Mutating an antibody against an ECF sigma factor

A lone tryptophan lies among the aromatic, acidic and other side chains of a helical site on the target, an ECF-subfamily RNA polymerase sigma-70 factor from Cyclobacteriaceae. The binder is an antibody Fv. All structures and binding effects here come from computer prediction, not from experiments.

Target: MGNRNQSPNQSTVFDQKTYRKFFEVHFNSVYKRIFFLLNNQEEAEELTQDIFIRIWNRREELSQVENWNAYLLKAATFKAIDYRRKKNDNFVYNDQLDFADEDQDEINQSTEEDRLHLLKKQIDSLPDRCQTIFKLNRYEQMSYADIAKTLDISPKTVENQIGKALKILRKNLLPQLFFGLLQIFH

Starting antibody: VH: QVQLLESGGGLVQPGGSLRLSCAASGFSVSRHVMSWVRQAPGKGLEWVSGIYAVLGFTYYADSVKGRFTISRDNSKNTLYLQMNSLRAEDTAVYYCARLEFFEGGTSALAYWGQGTLVTVSS VL: QSVLTQPPSASGTPGQRVTISCSGSSSNIGIYGASWYQQLPGTAPKLLIYKNDERLSGVPDRFSGSKSGTSASLAISGLQSEDEADYYCSAYYGSPFRAVFGGGTKLTVL

Here is the predicted structure of the unmutated complex.
Amino acid sequence: MGNRNQSPNQSTVFDQKTYRKFFEVHFNSVYKRIFFLLNNQEEAEELTQDIFIRIWNRREELSQVENWNAYLLKAATFKAIDYRRKKNDNFVYNDQLDFADEDQDEINQSTEEDRLHLLKKQIDSLPDRCQTIFKLNRYEQMSYADIAKTLDISPKTVENQIGKALKILRKNLLPQLFFGLLQIFH
Amino acid sequence: QVQLLESGGGLVQPGGSLRLSCAASGFSVSRHVMSWVRQAPGKGLEWVSGIYAVLGFTYYADSVKGRFTISRDNSKNTLYLQMNSLRAEDTAVYYCARLEFFEGGTSALAYWGQGTLVTVSS
Amino acid sequence: QSVLTQPPSASGTPGQRVTISCSGSSSNIGIYGASWYQQLPGTAPKLLIYKNDERLSGVPDRFSGSKSGTSASLAISGLQSEDEADYYCSAYYGSPFRAVFGGGTKLTVL
């Protein structure tokens, strides 16, 4: 007969002390994932808080979580995607880059540091879905299969979104920057 | 446009109490990690206390734990430091500071007030 | 008493390069990295360097930072008279929200 431990596993059901330690252990990885996807300090901080507040409020429901690292990275990724989608619903976005001519003049006369800044700016200007998937693949070096599992989408959708991102970047970057991008991130 | 203005410093006897205030403008104290840092005359900086954003977790240096309480009033956008059982070694300029998170998850105290002087003396 | 150790003073002449060390541990700088603050006389501290080597916007490029294991270093090249100040390293310890400061280094420009 099992003992009176009908409650969930004590290591998975938070009280204030264990939740505080959990928060301190996991804050940086969640913040880092969201910042990587949104490239905005205040948004990343706010969404990180929302994730942890939600976990506290749902702590009894979440006693079934087997792998907190995987759960939190998935939660961070979805939170960032959902936030960006809501932001774009309030803002018209064109797939064409709005500043390509001006940026080309700067690239022709700039240092390598300036070129890397413009590359990052071009990546951050990608449409939401393909930007997110591109960053997960290239910055976090996640496979298409891992991205598909994380986002609950098909690997074919991941492939299509990577292709869309690369097509946009190929149009808008000098060839040297584009091919450097492919090599730097694998 | 981020501004922090400390007040409430003054002269107090050992064993006394004092409450410092930090009025914030240009941001919401409830959404940021806020800290108190002190500097005794002619001495270095000592981190005193911090409060995490919406979650409200509080942190204290060992030198003040049990005597000082950090809090905030979100409706007044103001951070507080309640100082009890004051000692001569608590004499310092007290700064209010806001922590920033940067790329890669690192953080540092990016915004500081000008400080308020607390003197604990007979 | 700080878990981060800095020399109490440093000096140099205009145009020289000066370095200020900060010795920490695996539980602070080793995990969280280091940041650096400048404090001019009579003023509040000002953040210079975060994430070991990242300059805050507006900080001259003659200020640079580095980390090696559990130690951090601030370098000031092309020393100028206005660089005369107190310099503090800082890191988090035990939590990403619980900070510690070094004892400070008074830099004198001769």

Numbering is sequential along each chain. Each step mutates the reference, the best design so far.

Step 1. What follows from changing heavy-chain histidine 32 to arginine, heavy-chain glutamate 100 to glutamine and light-chain serine 95 to threonine? Respectively, the old residues graze target Glu42 and Glu45, brush Gln41 and rest against Glu24.

Prediction: The modelled interaction gets stronger, and this becomes the reference. Arg32 forms salt bridges with target Glu42 and Glu46, Gln100 hydrogen-bonds to Gln41, and Thr95 stays against Glu24. Heavy-chain Arg31 and Arg98 also pair with target Asp50 and Glu42. A more positive binder probably suits this acidic patch, though no mutation is tested alone.

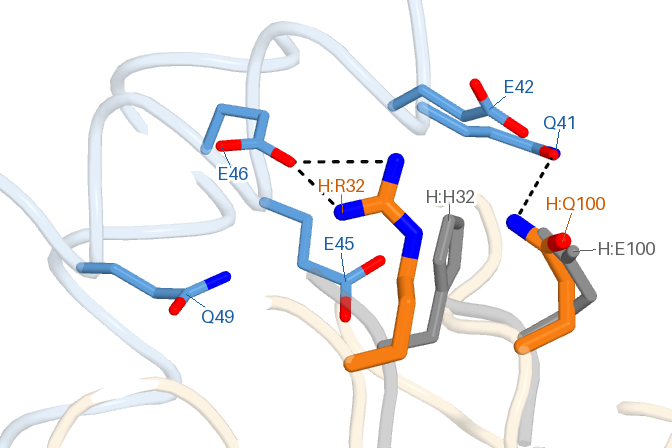
Heavy-chain histidine 32 to arginine and glutamate 100 to glutamine near target Gln41, Glu42 and Glu46, with old side chains gray, new ones orange and target residues blue. Each close-up shows one of several predicted models, with close polar atoms joined by dashes; the description keeps to bonds found in a majority of the models.

Step 2. Heavy-chain Glu103 leans on target Phe35. What does glutamate 103 to proline do?

Prediction: Predicted affinity falls. Proline still meets Phe35, so the contacts do not explain the loss; its rigid ring may constrain the loop.

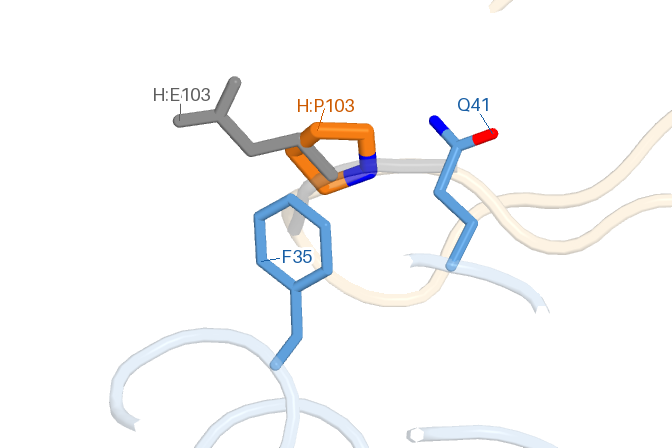
Heavy-chain glutamate 103 to proline, with target Phe35 and Gln41.

Step 3. Heavy-chain Phe101 nestles against target Phe27, Tyr31 and Glu45. How does phenylalanine 101 to valine fare?

Prediction: It is predicted to be damaging. Valine keeps those neighbours and makes backbone hydrogen bonds to Tyr31 and Glu45, but probably covers the aromatic surface less fully.

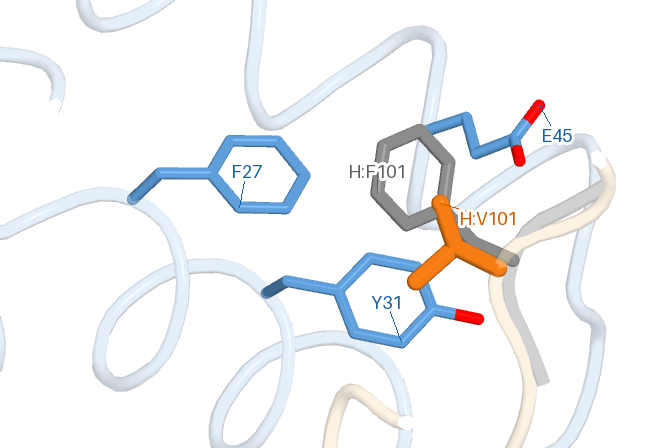
Heavy-chain phenylalanine 101 to valine, with target Phe27, Tyr31 and Glu45.

Step 4. What about heavy-chain phenylalanine 57 to leucine, glutamine 100 to arginine and glycine 105 to arginine? Phe57 covers target Tyr19, Arg20 and Phe23, Gln100 bonds to Gln41, and Gly105 skims Asn28, Tyr31 and Lys32.

Prediction: Predicted affinity decreases sharply. Leu57 loses target Tyr19, Arg100 keeps the bond to Gln41, and Arg105 meets Asn28. Lost aromatic contact or positive charge near target Lys32 could contribute.

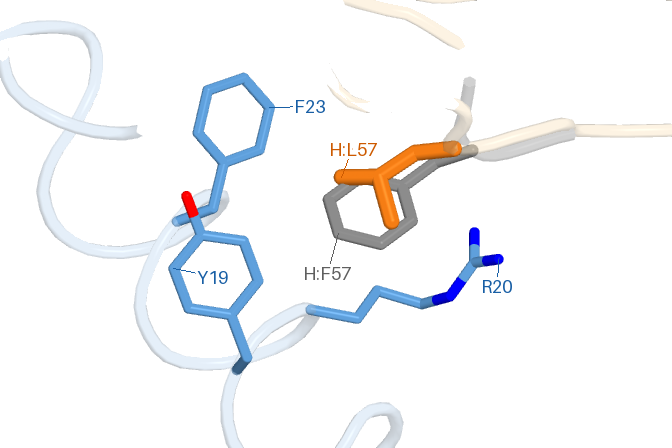
Heavy-chain phenylalanine 57 to leucine, with target Tyr19, Arg20 and Phe23.

Step 5. Heavy-chain Val54 touches target Ile53 and makes a backbone hydrogen bond to Gln49. What comes of valine 54 to glycine?

Prediction: Predicted affinity rises, giving a new reference. Glycine hardly reaches either residue, but heavy-chain Ser30 gains a backbone bond to target Gln49 as Arg31 loses one, and heavy-chain Leu55 reaches target Phe52. A more flexible loop may let the neighbours settle better.

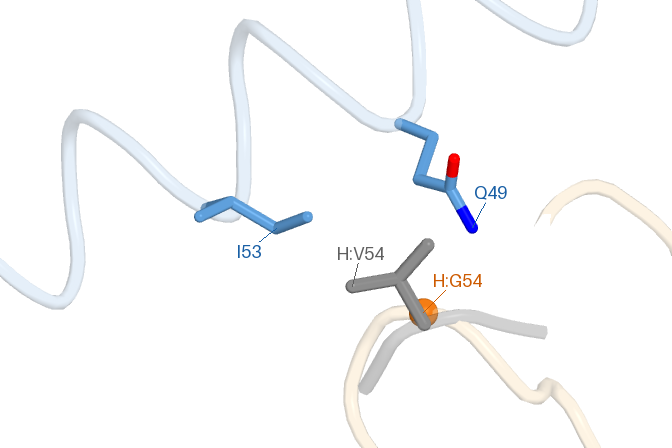
Heavy-chain valine 54 to glycine, with target Gln49 and Ile53.

Step 6. Heavy-chain Gly105 only skims target Asn28, Tyr31 and Lys32. What is the effect of glycine 105 to tyrosine?

Prediction: It is predicted to be tolerated, with no clear gain, and the reference stands. The ring rests on Asn28, apparently finding room but little reward.

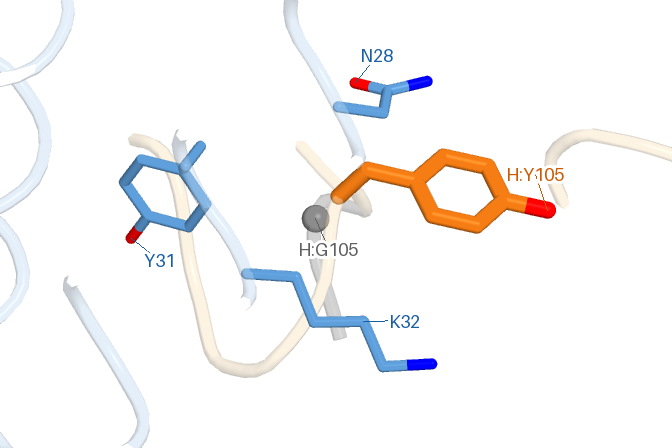
Heavy-chain glycine 105 to tyrosine, with target Asn28, Tyr31 and Lys32.

Step 7. What happens with heavy-chain phenylalanine 57 to serine, phenylalanine 101 to leucine and glutamate 103 to arginine? The old residues contact the target around Phe23, Phe27 and Phe35, respectively.

Prediction: The modelled interaction gets much weaker. The antibody cannot be placed reliably, so new contacts are unknown. Removing both rings plausibly strips away much of the hydrophobic interface, though the charge reversal may also matter.

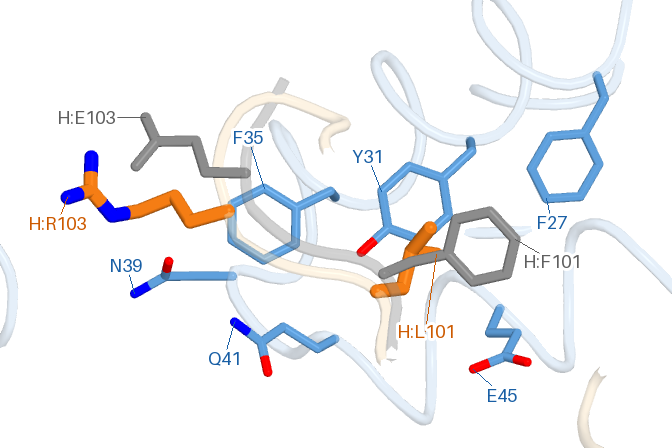
Heavy-chain phenylalanine 101 to leucine and glutamate 103 to arginine, laid onto the reference pose near target Phe27, Tyr31 and Phe35.

Step 8. How do heavy-chain tyrosine 52 to glutamine, glycine 54 to serine and leucine 55 to tyrosine fare? Tyr52 contacts target Phe23, Phe27 and Gln49, Gly54 grazes Gln49 and Ile53, and Leu55 meets Phe23, Phe52 and Ile53.

Prediction: Predicted affinity falls steeply. The pose shifts, Gln52 retains only target Phe23, and Ser54 remains marginal. Tyr55 moves to target Tyr19 and Trp56 and hydrogen-bonds to Gln16. These contacts seem a poor exchange for the original hydrophobic fit.

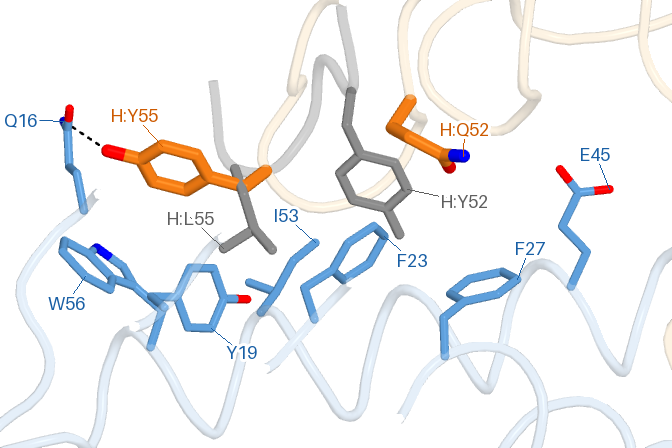
Heavy-chain leucine 55 to tyrosine and tyrosine 52 to glutamine, with target Gln16, Tyr19, Phe23, Phe27 and Trp56.

Step 9. Heavy-chain Arg31 lies along target Glu46, hydrogen-bonds to Gln49 and forms a salt bridge with Asp50. What does arginine 31 to histidine do?

Prediction: Predicted affinity decreases. Histidine keeps only the Glu46 contact, probably because it is shorter and mostly uncharged.

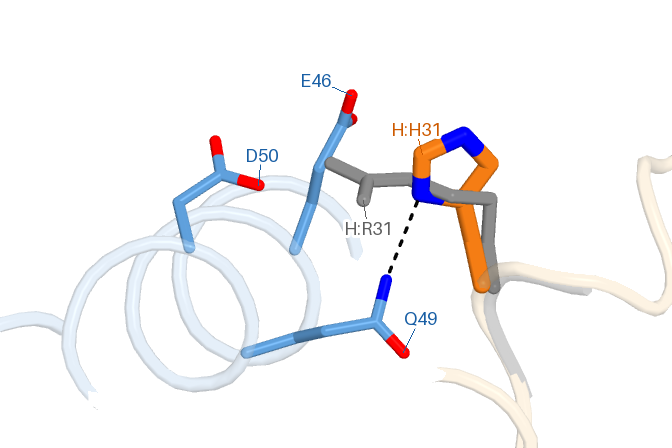
Heavy-chain arginine 31 to histidine, with target Glu46, Gln49 and Asp50.

Step 10. Heavy-chain Thr58 makes a backbone hydrogen bond to target Arg20. What follows from threonine 58 to glycine?

Prediction: The modelled interaction gets weaker. The bond survives, leaving the cause unclear; threonine may help hold the backbone in shape.

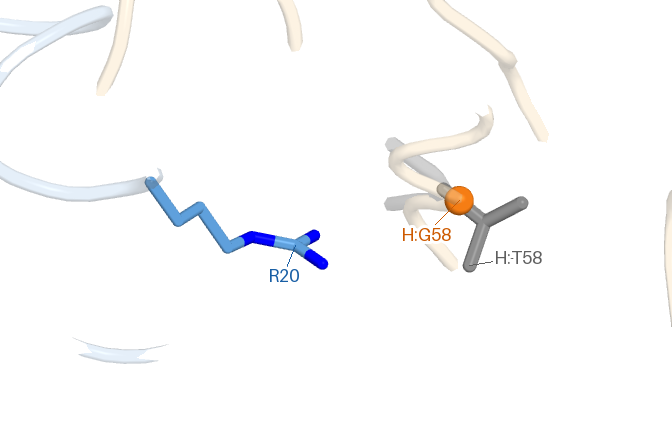
Heavy-chain threonine 58 to glycine, with target Arg20.

Step 11. Heavy-chain Tyr52 sits against target Phe23, Phe27 and Gln49. What about tyrosine 52 to tryptophan?

Prediction: Predicted affinity is essentially unchanged, so tyrosine stays. Tryptophan keeps both phenylalanines but loses Gln49. Heavy-chain Leu55 trades target Phe23 for Trp56, and light-chain Phe97 loses target Phe27. Gains and losses seem to cancel.

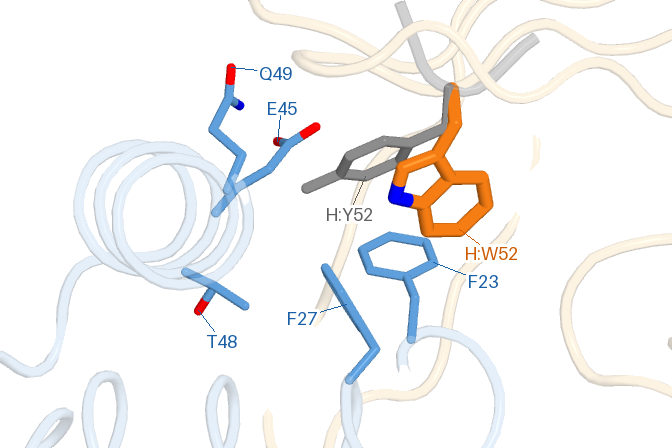
Heavy-chain tyrosine 52 to tryptophan, with target Phe23, Phe27 and Gln49.

Step 12. What comes of heavy-chain arginine 98 to glutamate, glutamine 100 to isoleucine and phenylalanine 101 to histidine? Arg98 pairs with target Glu42, Gln100 bonds to Gln41, and Phe101 meets Phe27, Tyr31 and Glu45.

Prediction: The combination is predicted to be damaging. Ile100 merely touches target Gln41, while His101 keeps the aromatic neighbours and bonds to Glu45. Glu98 loses the salt bridge, and heavy-chain Arg32 lets go of target Glu46. Negative charge facing the acidic patch is one likely cause.

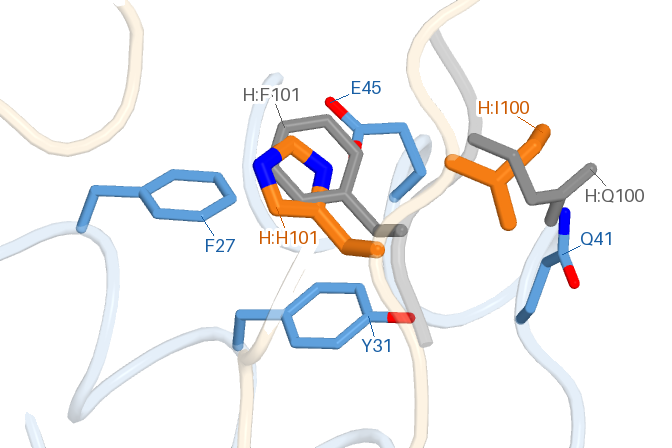
Heavy-chain phenylalanine 101 to histidine and glutamine 100 to isoleucine, with target Phe27, Tyr31, Gln41 and Glu45.

Step 13. Light-chain Tyr92 has no lasting contact with the target. What does tyrosine 92 to serine do?

Prediction: It is predicted to be advantageous and enters the reference. Serine also stays clear of the target, so any benefit is presumably indirect, perhaps through loop shape.

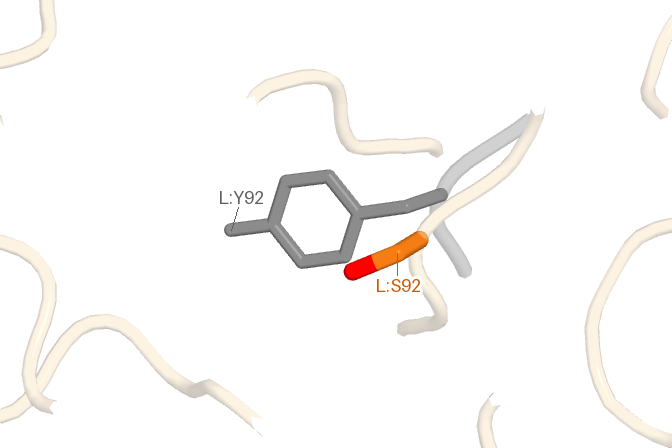
Light-chain tyrosine 92 to serine, with no target residue near enough to draw.

Step 14. How do heavy-chain threonine 58 to serine, heavy-chain phenylalanine 101 to tryptophan and light-chain phenylalanine 97 to histidine fare? Thr58 bonds to target Arg20, Phe101 meets Phe27, Tyr31 and Glu45, and Phe97 lies against Phe23 and Phe27.

Prediction: Predicted affinity decreases greatly. Ser58 and Trp101 preserve their contacts, but His97 disengages, and heavy-chain Arg31 holds target Gln49 only through its backbone. Losing the light-chain hydrophobic contact is a plausible cause, though not an isolated one.

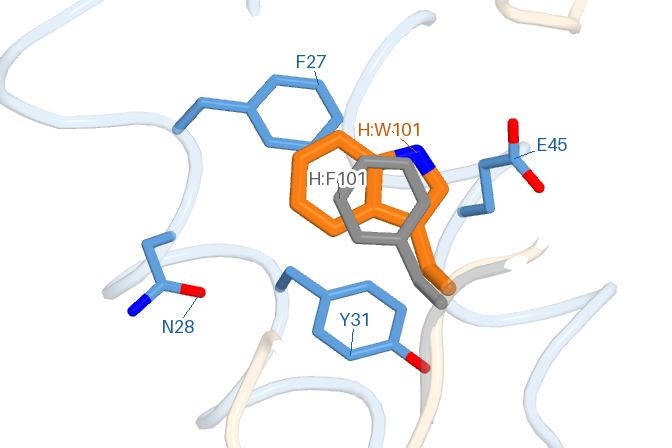
Heavy-chain phenylalanine 101 to tryptophan, with target Phe27, Tyr31 and Glu45.

Step 15. What about heavy-chain arginine 31 to tyrosine, phenylalanine 57 to tryptophan and leucine 99 to phenylalanine? Arg31 engages target Glu46, Gln49 and Asp50, Phe57 covers Tyr19, Arg20 and Phe23, and Leu99 grazes Glu45.

Prediction: The modelled interaction gets far weaker. Trp57 adds target Gln16, Phe99 finds no stable partner, and Tyr31 of the heavy chain merely touches Glu46. The lost salt bridges probably contribute, as in step 9, and the bulkier residues may add strain.

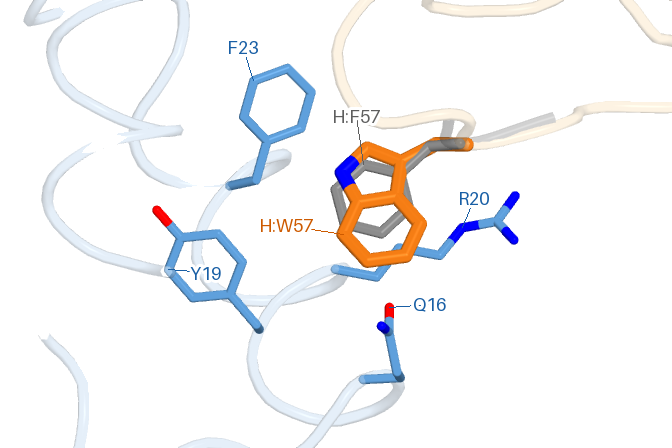
Heavy-chain phenylalanine 57 to tryptophan, with target Gln16, Tyr19, Arg20 and Phe23.

Step 16. Heavy-chain Arg31 forms salt bridges with target Glu46 and Asp50 and hydrogen-bonds to Gln49. What is the effect of arginine 31 to asparagine?

Prediction: Predicted affinity falls. Asparagine still touches Glu46 and bonds to Gln49 but cannot form salt bridges, suggesting that charge and reach matter beyond polarity.

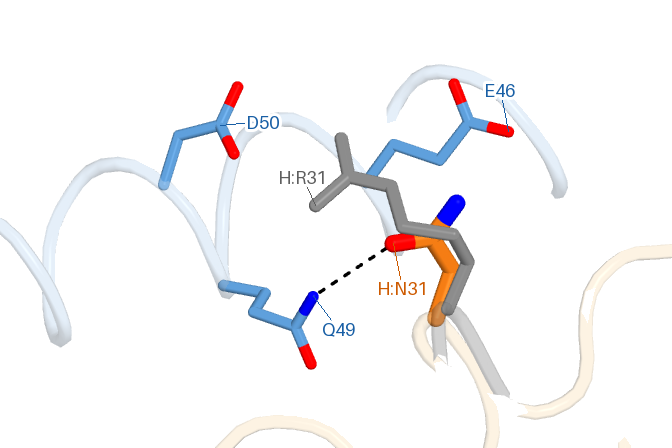
Heavy-chain arginine 31 to asparagine, with target Glu46, Gln49 and Asp50.

The best design is the reference from step 13, carrying heavy-chain Arg32, Gly54 and Gln100 and light-chain Ser92 and Thr95. Its interface is modelled with confidence, and its predicted affinity is far above that of the starting antibody.

Final antibody: VH: QVQLLESGGGLVQPGGSLRLSCAASGFSVSRRVMSWVRQAPGKGLEWVSGIYAGLGFTYYADSVKGRFTISRDNSKNTLYLQMNSLRAEDTAVYYCARLQFFEGGTSALAYWGQGTLVTVSS VL: QSVLTQPPSASGTPGQRVTISCSGSSSNIGIYGASWYQQLPGTAPKLLIYKNDERLSGVPDRFSGSKSGTSASLAISGLQSEDEADYYCSASYGTPFRAVFGGGTKLTVL

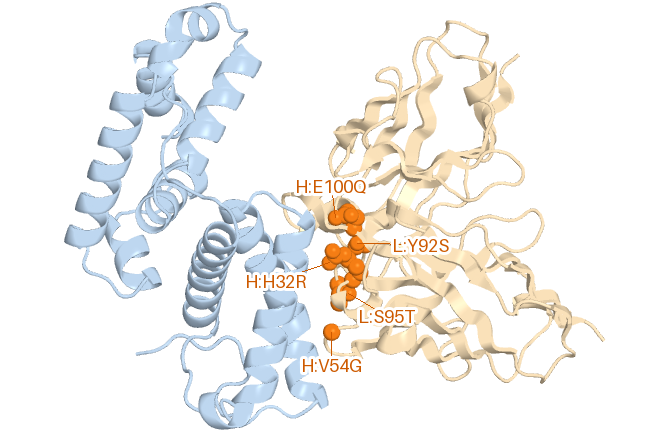
The final complex, with the target pale blue, the binder pale orange and side chains that differ from the start as orange spheres.

The predictions favor positive charge facing target Glu42, Glu46 and Asp50, supplied by heavy-chain Arg31, Arg32 and Arg98. Over target Tyr19, Phe23, Phe27 and Tyr31 they favor aromatic rings: heavy-chain Phe57, Phe101 and tyrosine or tryptophan at 52, with light-chain Phe97. Heavy-chain Leu55 extends this hydrophobic cover to target Phe52 and Ile53, while heavy-chain Tyr59 hydrogen-bonds to target Glu24. Glycine is preferred over valine at heavy-chain 54, and serine over tyrosine at light-chain 92.

They disfavor neutral replacements for heavy-chain Arg31, valine at 101, glycine at 58 and proline at 103. Combined mutations also caution, less certainly, against shrinking the other rings, making them polar or placing an acid opposite the acidic patch.